The target is the bacterial ribosomal silencing factor RsfS.

Target sequence: MRGERLAKKIALIANEKKAHDILVLDLRGLTSFTDYFVICSGMSDRQVEAIVNAISTELKERGCPPLGKEGEESGHWVLVDYGDVVAHVFHYEEREFYHLERLWVDAKRVEVEEISAIEKAS

Starting nanobody sequence: DVQLVESGGGLVQAGGSLRLSCAASGFTFSDYIMYWGRQAPGKGREWVSGITDDPGGAAYASSVKGRFTISRDNAKNTLYLQMNNLKPEDTALYYCAKANSRLGGKMDYWGQGTQVTVSS

Computed backbone of the complex, before any changes:
Amino acid sequence: MRGERLAKKIALIANEKKAHDILVLDLRGLTSFTDYFVICSGMSDRQVEAIVNAISTELKERGCPPLGKEGEESGHWVLVDYGDVVAHVFHYEEREFYHLERLWVDAKRVEVEEISAIEKAS
Amino acid sequence: DVQLVESGGGLVQAGGSLRLSCAASGFTFSDYIMYWGRQAPGKGREWVSGITDDPGGAAYASSVKGRFTISRDNAKNTLYLQMNNLKPEDTALYYCAKANSRLGGKMDYWGQGTQVTVSS
């Protein structure tokens, strides 16, 4: 599972863990380091940890382990690198502090309306 | 050894302008998102602006949008903040910071800062 399909799956997992402000950005043509961001927020350090663990565990079970994780020790901004997709899981205060999605205002927002179809399959 | 050295601060009257610089060394500058932050007396740190690694997107705190412009010169390893129409509320220690990851991240290291004081 790669690219846009992977980004949408990450967004669905985050949604199941009640993440807030879930956003999928298509970064192709805007940076060379990855193709997609999935950005979401938790309302507490524990929720951030739960979202990150759910993403990592469910994708690992599907044969898609992360290439790396950064920021787990603080729980304020955790980055999960899948190569062509990077998941950003924020504590909501940290997200408001950094305004990450504003740096990529030209990025196309990927619609996750397919969540219903994917949810039925999972 | 990451080093970030800010300069260009000073005393300026309201409505005035200043240009801050941040000289970077010890890392591949062009690979990282860079930030400006500030800390006013008796307040916590405030994110001011950020700029992407390449091709250069920029974002601003609502308090400075339209007045401040972030830029970078990757050939000179230098980050800039052009501050126009300065207000007394902009009085703060200004510092630049490096993202902790090439993929976007929190401020990992920041300089000692340069003082900006805006008088009415």
């Amino acid at each position: 599972m790669r690219g846009e399909r992977l980004a949408k799956k990450i967004a669905l997992i985050a949604n199941e863990k009640k993440a807030h402000d879930i956003l999928v950005l298509d970064l192709r043509g805007l940076t060379s380091f990855t193709d997609y961001f999935v950005i979401c927020s938790g309302m507490s350090d524990r929720q951030v940890e739960a979202i990150v663990n759910a993403i990592s565990t469910e994708l690992k079970e599907r044969g898609c382990p992360p290439l790396g994780k950064e920021g787990e020790e603080s729980g304020h901004w955790v980055l999960v690198d899948y190569g062509d997709v990077v998941a950003h899981v924020f504590h909501y205060e940290e997200r408001e502090f950094y305004h990450l999605e504003r740096l990529w205002v030209d990025a196309k927002r990927v619609e996750v309306e397919e969540i219903s179809a994917i949810e039925k399959a999972s | 050894d990451v080093q970030l050295v800010e300069s260009g601060g000073g005393l300026v009257q309201a409505g005035g302008s200043l240009r801050l610089s941040c000289a970077a060394s010890g890392f591949t500058f062009s690979d990282y998102i860079m930030y400006w932050g500030r800390q006013a007396p008796g307040k916590g740190r405030e994110w001011v602006s950020g700029i992407t690694d390449d091709p250069g997107g920029a974002a601003y705190a609502s308090s400075v949008k339209g007045r401040f412009t972030i830029s970078r010169d990757n050939a000179k390893n230098t980050l800039y903040l052009q501050m126009n129409n300065l207000k007394p509320e902009d009085t703060a220690l200004y510092y630049c910071a490096k993202a902790n990851s090439r993929l976007g991240g929190k401020m990992d290291y920041w300089g000692q800062g340069t003082q900006v004081t805006v008088s009415s």

Every structure here, and every verdict on whether binding rises, falls or holds, is computed rather than measured.

Q: Weaker or stronger: the binder with D54→R in its CDR2 loop and K106→A in its CDR3 loop?

A: Stronger, by prediction. The starting design has no reliable placement on RsfS, whereas this variant settles with its R54 against target L30 and its A106 against target Y98. One swap reverses a charge and the other trims a long, charged side chain to a methyl group. They arrive together, so neither can claim the credit alone. This variant becomes the working design, on which the next step builds.

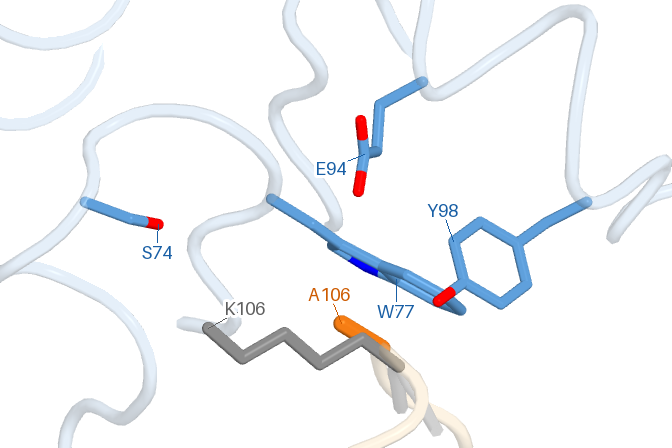
Binder swap K106→A near target W77, E94 and Y98, with the old side chain in gray, the new one in orange and target residues in blue. Dashes in these pictures mark polar contacts in a single prediction; the text goes by what most predictions agree on, which may be fewer bonds.

Q: What does D53→E, in CDR2, do to the strength of the complex?

A: It is predicted to strengthen it. The binder's D53 rests against target F33, and E53 keeps that contact while adding a hydrogen bond to target T31. The charge is unchanged, so the benefit probably lies in glutamate's longer reach. Elsewhere, the backbone of binder framework residue Y60 gains a hydrogen bond to target R102. E53 joins the working design.

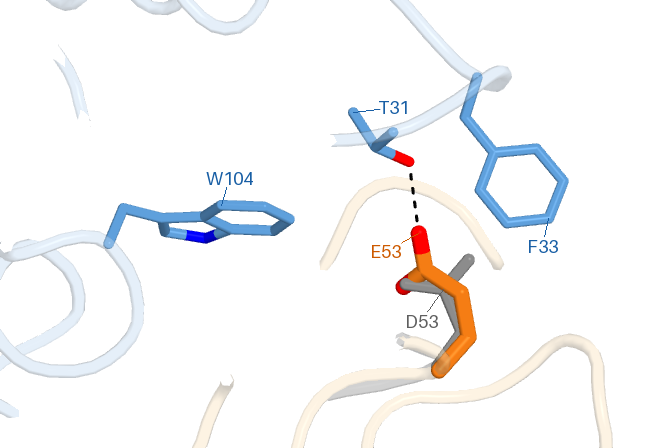
Binder swap D53→E beside target T31, F33 and W104.

Q: Judge the A59→Q variant, altered in CDR2: does binding to the target drop?

A: Yes, predicted binding drops sharply. The binder's A59 nestles against target R102 and L103, and with glutamine there the nanobody has no dependable docking position. A longer, polar side chain may fit poorly where a methyl group sits comfortably. A59 stays.

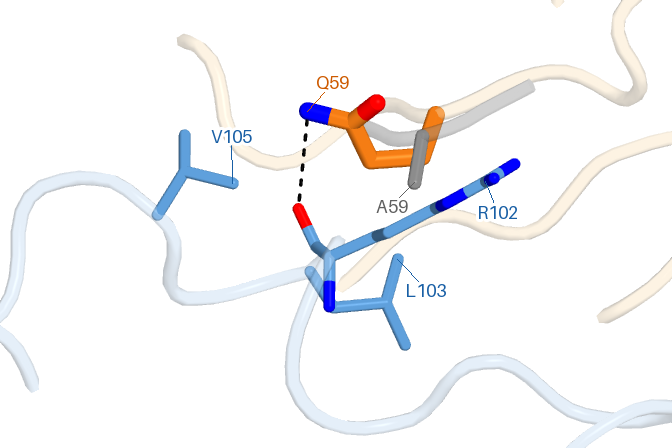
Binder swap A59→Q with target R102, L103 and V105.

Q: Does the variant with A59→L in CDR2 and L103→V in CDR3 hold on to the target more tightly?

A: Seemingly not; its modelled grip loosens. The binder's L59 keeps alanine's contacts with target R102 and L103 and also reaches H99. The binder's own L103 lies against target F33, L79, D81 and V86, and the shorter valine loses D81. In the framework, binder W47 parts from target Y98, and binder Y60 loses its hydrogen bond to target R102. Extra bulk at 59, lost reach at 103, or both could be responsible. Neither swap is kept.

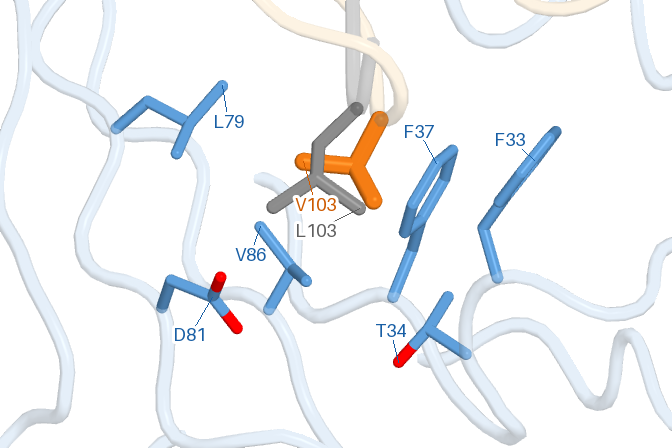
Binder swap L103→V among target F33, L79, D81 and V86.

Q: Claim: the working design and the variant with G57→L in CDR2 and A106→V in CDR3 bind the target about equally. True or false?

A: False; the variant is predicted to bind far worse. The binder's G57 only grazes target L103, while its A106 sits against target Y98. With both enlarged, no convincing complex emerges. Leucine could restrict a loop that needs glycine's flexibility, or branched valine could crowd the tyrosine, but this step cannot separate the two. Both swaps are dropped.

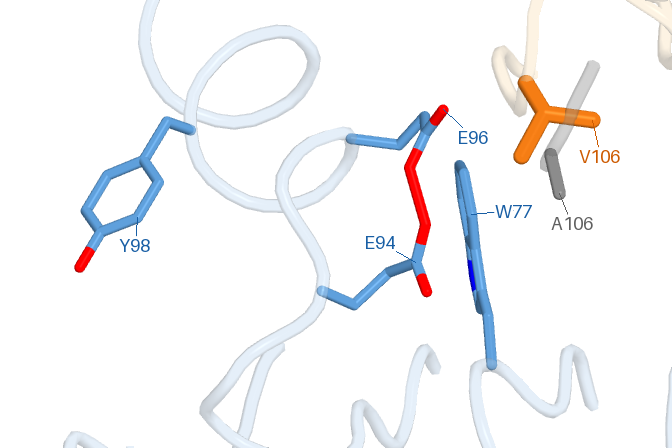
Binder swap A106→V near target W77, E94, E96 and Y98.

Q: Is the variant with I51→Y in CDR2 and A106→L in CDR3 worse at binding than the working design?

A: Yes, it is computed to be worse. The swapped positions keep their partners: binder 51 still skims target L103, and binder 106 still meets target Y98. The losses fall on neighbours in CDR2, where T52 leaves target L103 and E53 gives up both its hydrogen bond to target T31 and its contact with target F33. Added bulk may displace that loop, so that a swap costs contacts other than its own. The working design stands.

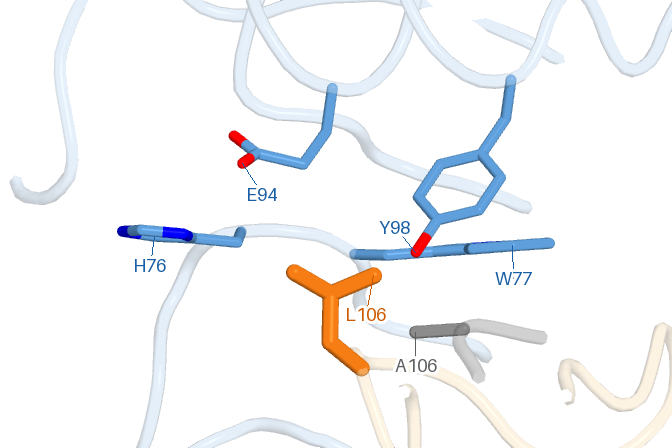
Binder swap A106→L near target H76, W77, E94 and Y98.

Q: Weaker or stronger: the binder with R54→E in CDR2?

A: Weaker, the prediction says. In the working design, R54 forms a salt bridge with target D106, hydrogen bonds to the backbone of target L30 and L103, and lies along target L30 and W104. Glutamate trades all this for contact with target T31, and binder Y60 loses its bond to target R102. A negative side chain can neither pair with aspartate nor donate hydrogen bonds as arginine does, which likely explains the decline. R54 stays.

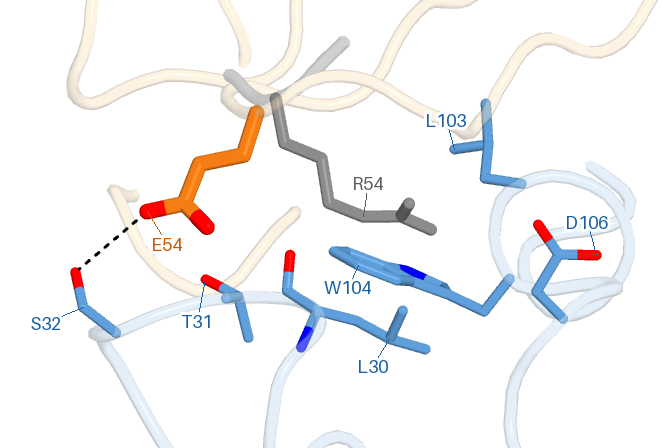
Binder swap R54→E with target L30, T31, L103, W104 and D106.

Q: What do D31→L in CDR1 and G50→L in CDR2 do to the strength of the complex?

A: They are predicted to weaken it greatly. The binder's D31 leans on target F33, and its G50 just brushes target L103. Leucine might seem a natural partner for either hydrophobic residue, yet the variant cannot be placed with any certainty. Position 50 may lack room for a side chain, though losing the aspartate could also matter. Neither swap is carried forward.

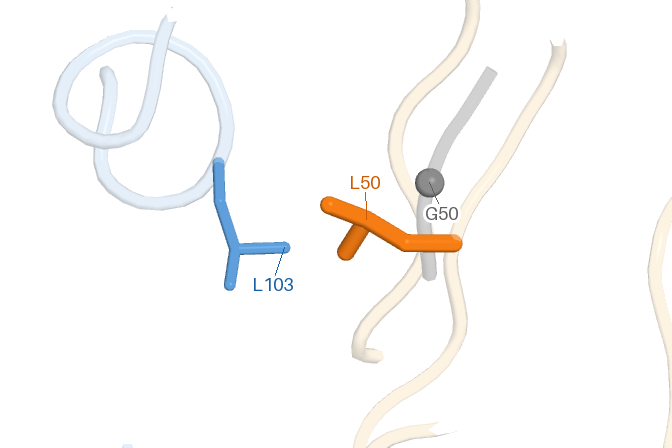
Binder swap G50→L beside target L103.

Q: Judge the variant with D31→W in CDR1 and A106→Y in CDR3: does binding to the target drop?

A: Yes, computed binding drops. The binder's Y106 keeps the contact with target Y98 and extends to target G71 and W77. Its W31, however, hardly reaches target F33, which the aspartate rested against. That loss may outweigh the new contacts, or the tyrosine may itself be an awkward fit. D31 and A106 remain.

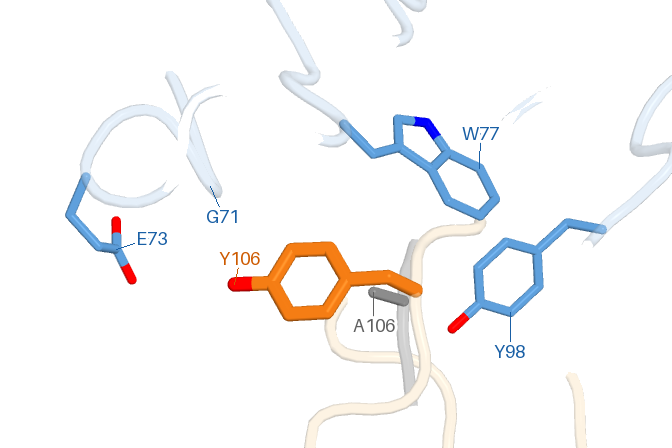
Binder swap A106→Y among target G71, E73, W77 and Y98.

Q: Does the G104→F variant, altered in CDR3, hold on to the target more tightly?

A: Seemingly not; its predicted grip loosens drastically. The binder's G104 makes only glancing contact with target W77 and L79, which could suggest a hydrophobic gap to fill. With phenylalanine, though, no trustworthy arrangement is found. The loop probably passes too close to the target to fit a ring, or needs a backbone shape that glycine adopts easily. G104 stays.

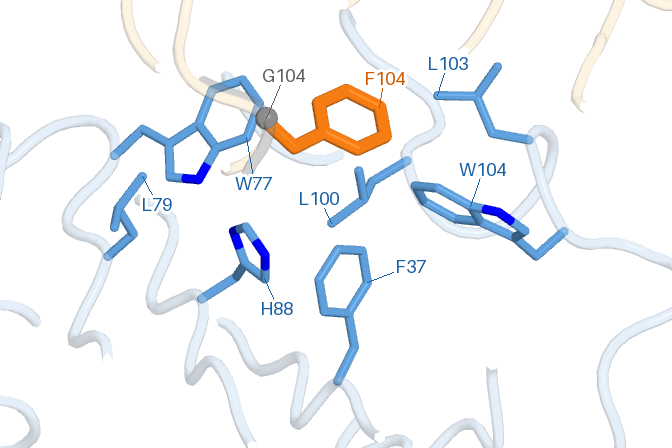
Binder swap G104→F among target F37, W77, L79 and H88.

Q: Claim: the G104→Y variant and the working design bind the target about equally. True or false?

A: False; the variant is expected to bind far worse. Glycine's light touch on target W77 and L79 again gives way to an uncertain placement. Tyrosine adds a hydroxyl group that can hydrogen bond, but it presumably shares phenylalanine's trouble with bulk or backbone shape. The swap is set aside.

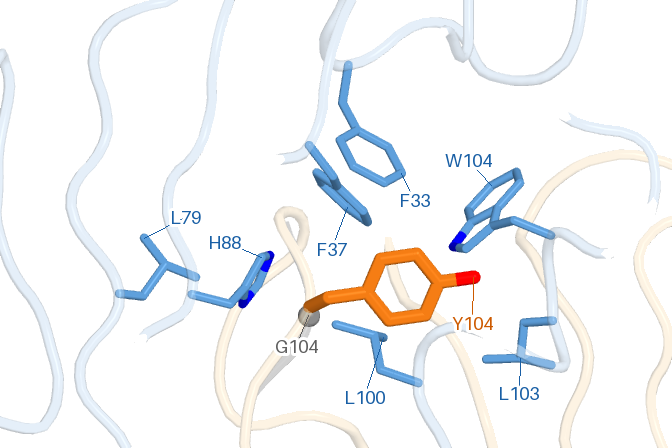
Binder swap G104→Y among target F33, F37, L79 and H88.

Q: Is the variant with Y35→F in CDR1 and G105→L in CDR3 worse at binding than the working design?

A: Yes, far worse by prediction. The binder's Y35 presses against target Y98, and its G105 grazes target W77. The variant has no well-defined binding position. Leucine may crowd the tryptophan or stiffen CDR3, but the missing hydroxyl at position 35 cannot be ruled out. The working design is unchanged.

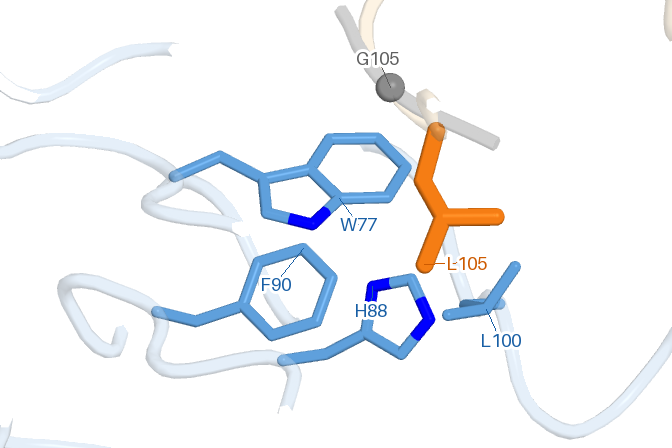
Binder swap G105→L near target W77, H88, F90 and L100, with the variant laid onto the earlier design's pose.

Q: Weaker or stronger: the binder with R54→L in CDR2 and G105→M in CDR3?

A: Much weaker, as modelled, with no reliable complex to inspect. Leucine cannot reproduce arginine's salt bridge to target D106 or its hydrogen bonds to the target backbone. Methionine puts a long side chain where glycine only skimmed target W77. Either change could do harm, and neither is kept.

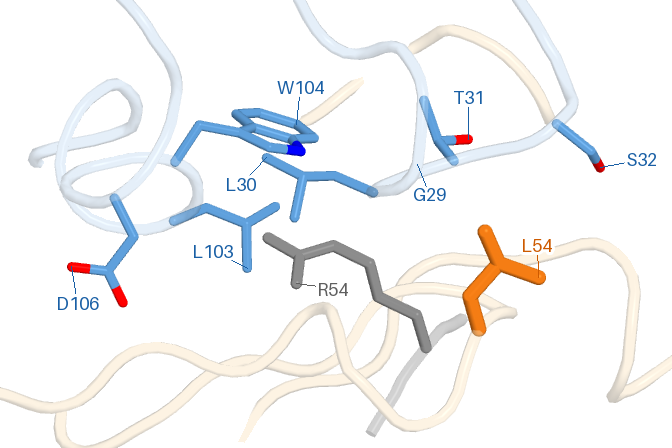
Binder swap R54→L with target L30, L103, W104 and D106.

Q: What do A58→W in CDR2 and R102→V in CDR3 do to the strength of the complex?

A: They strengthen it in the prediction. The contacts do not explain why: binder W58, like the alanine, only brushes target R102 and L103, and binder V102 rests on target F33 as the arginine did. A compact, uncharged side chain may suit that aromatic ring, but neither swap is tested alone. Both enter the working design.

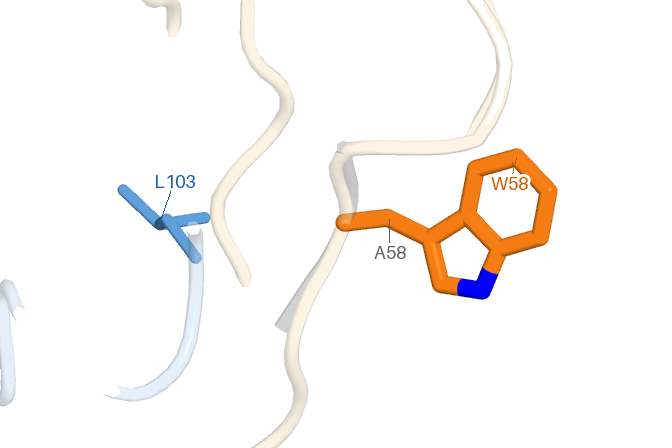
Binder swap A58→W beside target L103.

Q: Judge the N100→S variant, altered in CDR3: does binding to the target drop?

A: No, predicted binding climbs. The binder's N100 has only faint contact with target L79, whereas S100 forms a hydrogen bond to target E70. The small serine appears to place its hydroxyl where the carboxylate can accept it. S100 joins the working design.

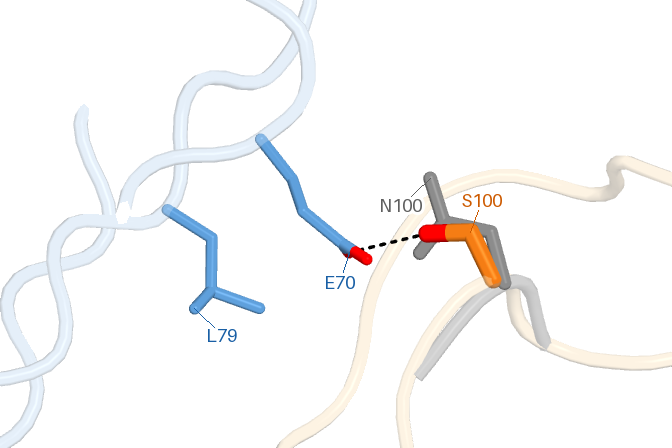
Binder swap N100→S with target E70 and L79.

Q: Does the variant with S100→H and G104→I, both in CDR3, hold on to the target more tightly?

A: Seemingly not; its computed grip loosens greatly, and its placement becomes uncertain. Histidine removes the serine hydroxyl that bonds to target E70, and isoleucine adds bulk beside target W77 and L79. The result agrees with the earlier swaps of binder G104, although histidine may share the blame. Both swaps are dropped.

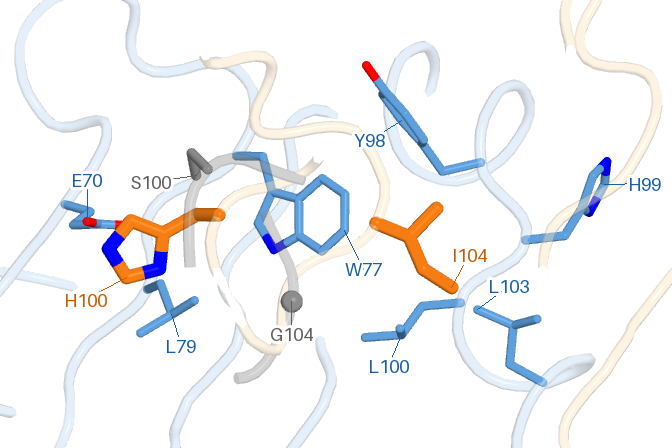
Binder swaps S100→H and G104→I near target E70, W77 and L79, with the variant laid onto the earlier design's pose.

The best design of the series is the working design after the N100→S step. It carries D53→E, D54→R, A58→W, N100→S, R102→V and K106→A, has a confidently modelled interface, and is predicted to bind far better than the start.

Final sequence: DVQLVESGGGLVQAGGSLRLSCAASGFTFSDYIMYWGRQAPGKGREWVSGITERPGGWAYASSVKGRFTISRDNAKNTLYLQMNNLKPEDTALYYCAKASSVLGGAMDYWGQGTQVTVSS

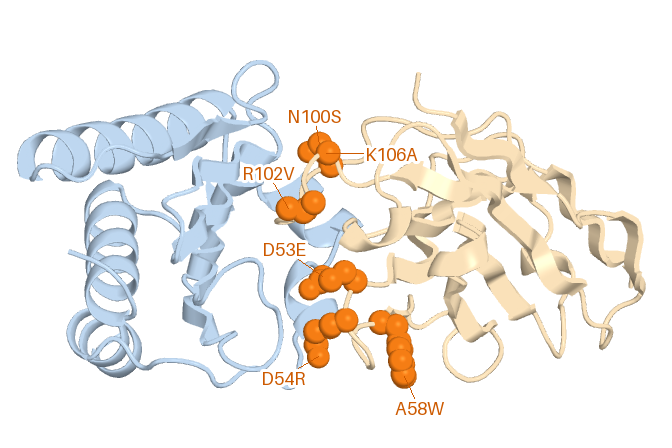
The whole final complex, with the target in pale blue, the binder in pale orange and the side chains that differ from the start as orange spheres.

Against RsfS, the predictions favor a binder that covers the hydrophobic residues of this site and adds well-placed polar bonds. Target F33 is met by binder D31, E53, V102 and L103, with that leucine also reaching target D81 and V86. The target's F97 and Y98 pair is covered by binder Y35, R45, W47, A106 and M107, and target L103 by binder I33, T52 and A59.

For the polar bonds, the predictions favor glutamate at binder 53 to reach target T31, arginine at 54 to engage target D106 and the nearby backbone, and serine at 100 to bond with target E70. The backbone of binder Y60 adds a link to target R102. Tryptophan at binder 58 and valine at 102 are supported only as a pair.

Elsewhere, the predictions favor keeping the binder's small residues small. The clearest things to avoid are an aromatic ring in place of G104, glutamine in place of A59 and a negative charge at 54. Enlarging G50, G57, G105 or A106 also goes with weaker predicted binding, though always alongside another swap. A glycine that hardly touches this target does not necessarily have room to grow.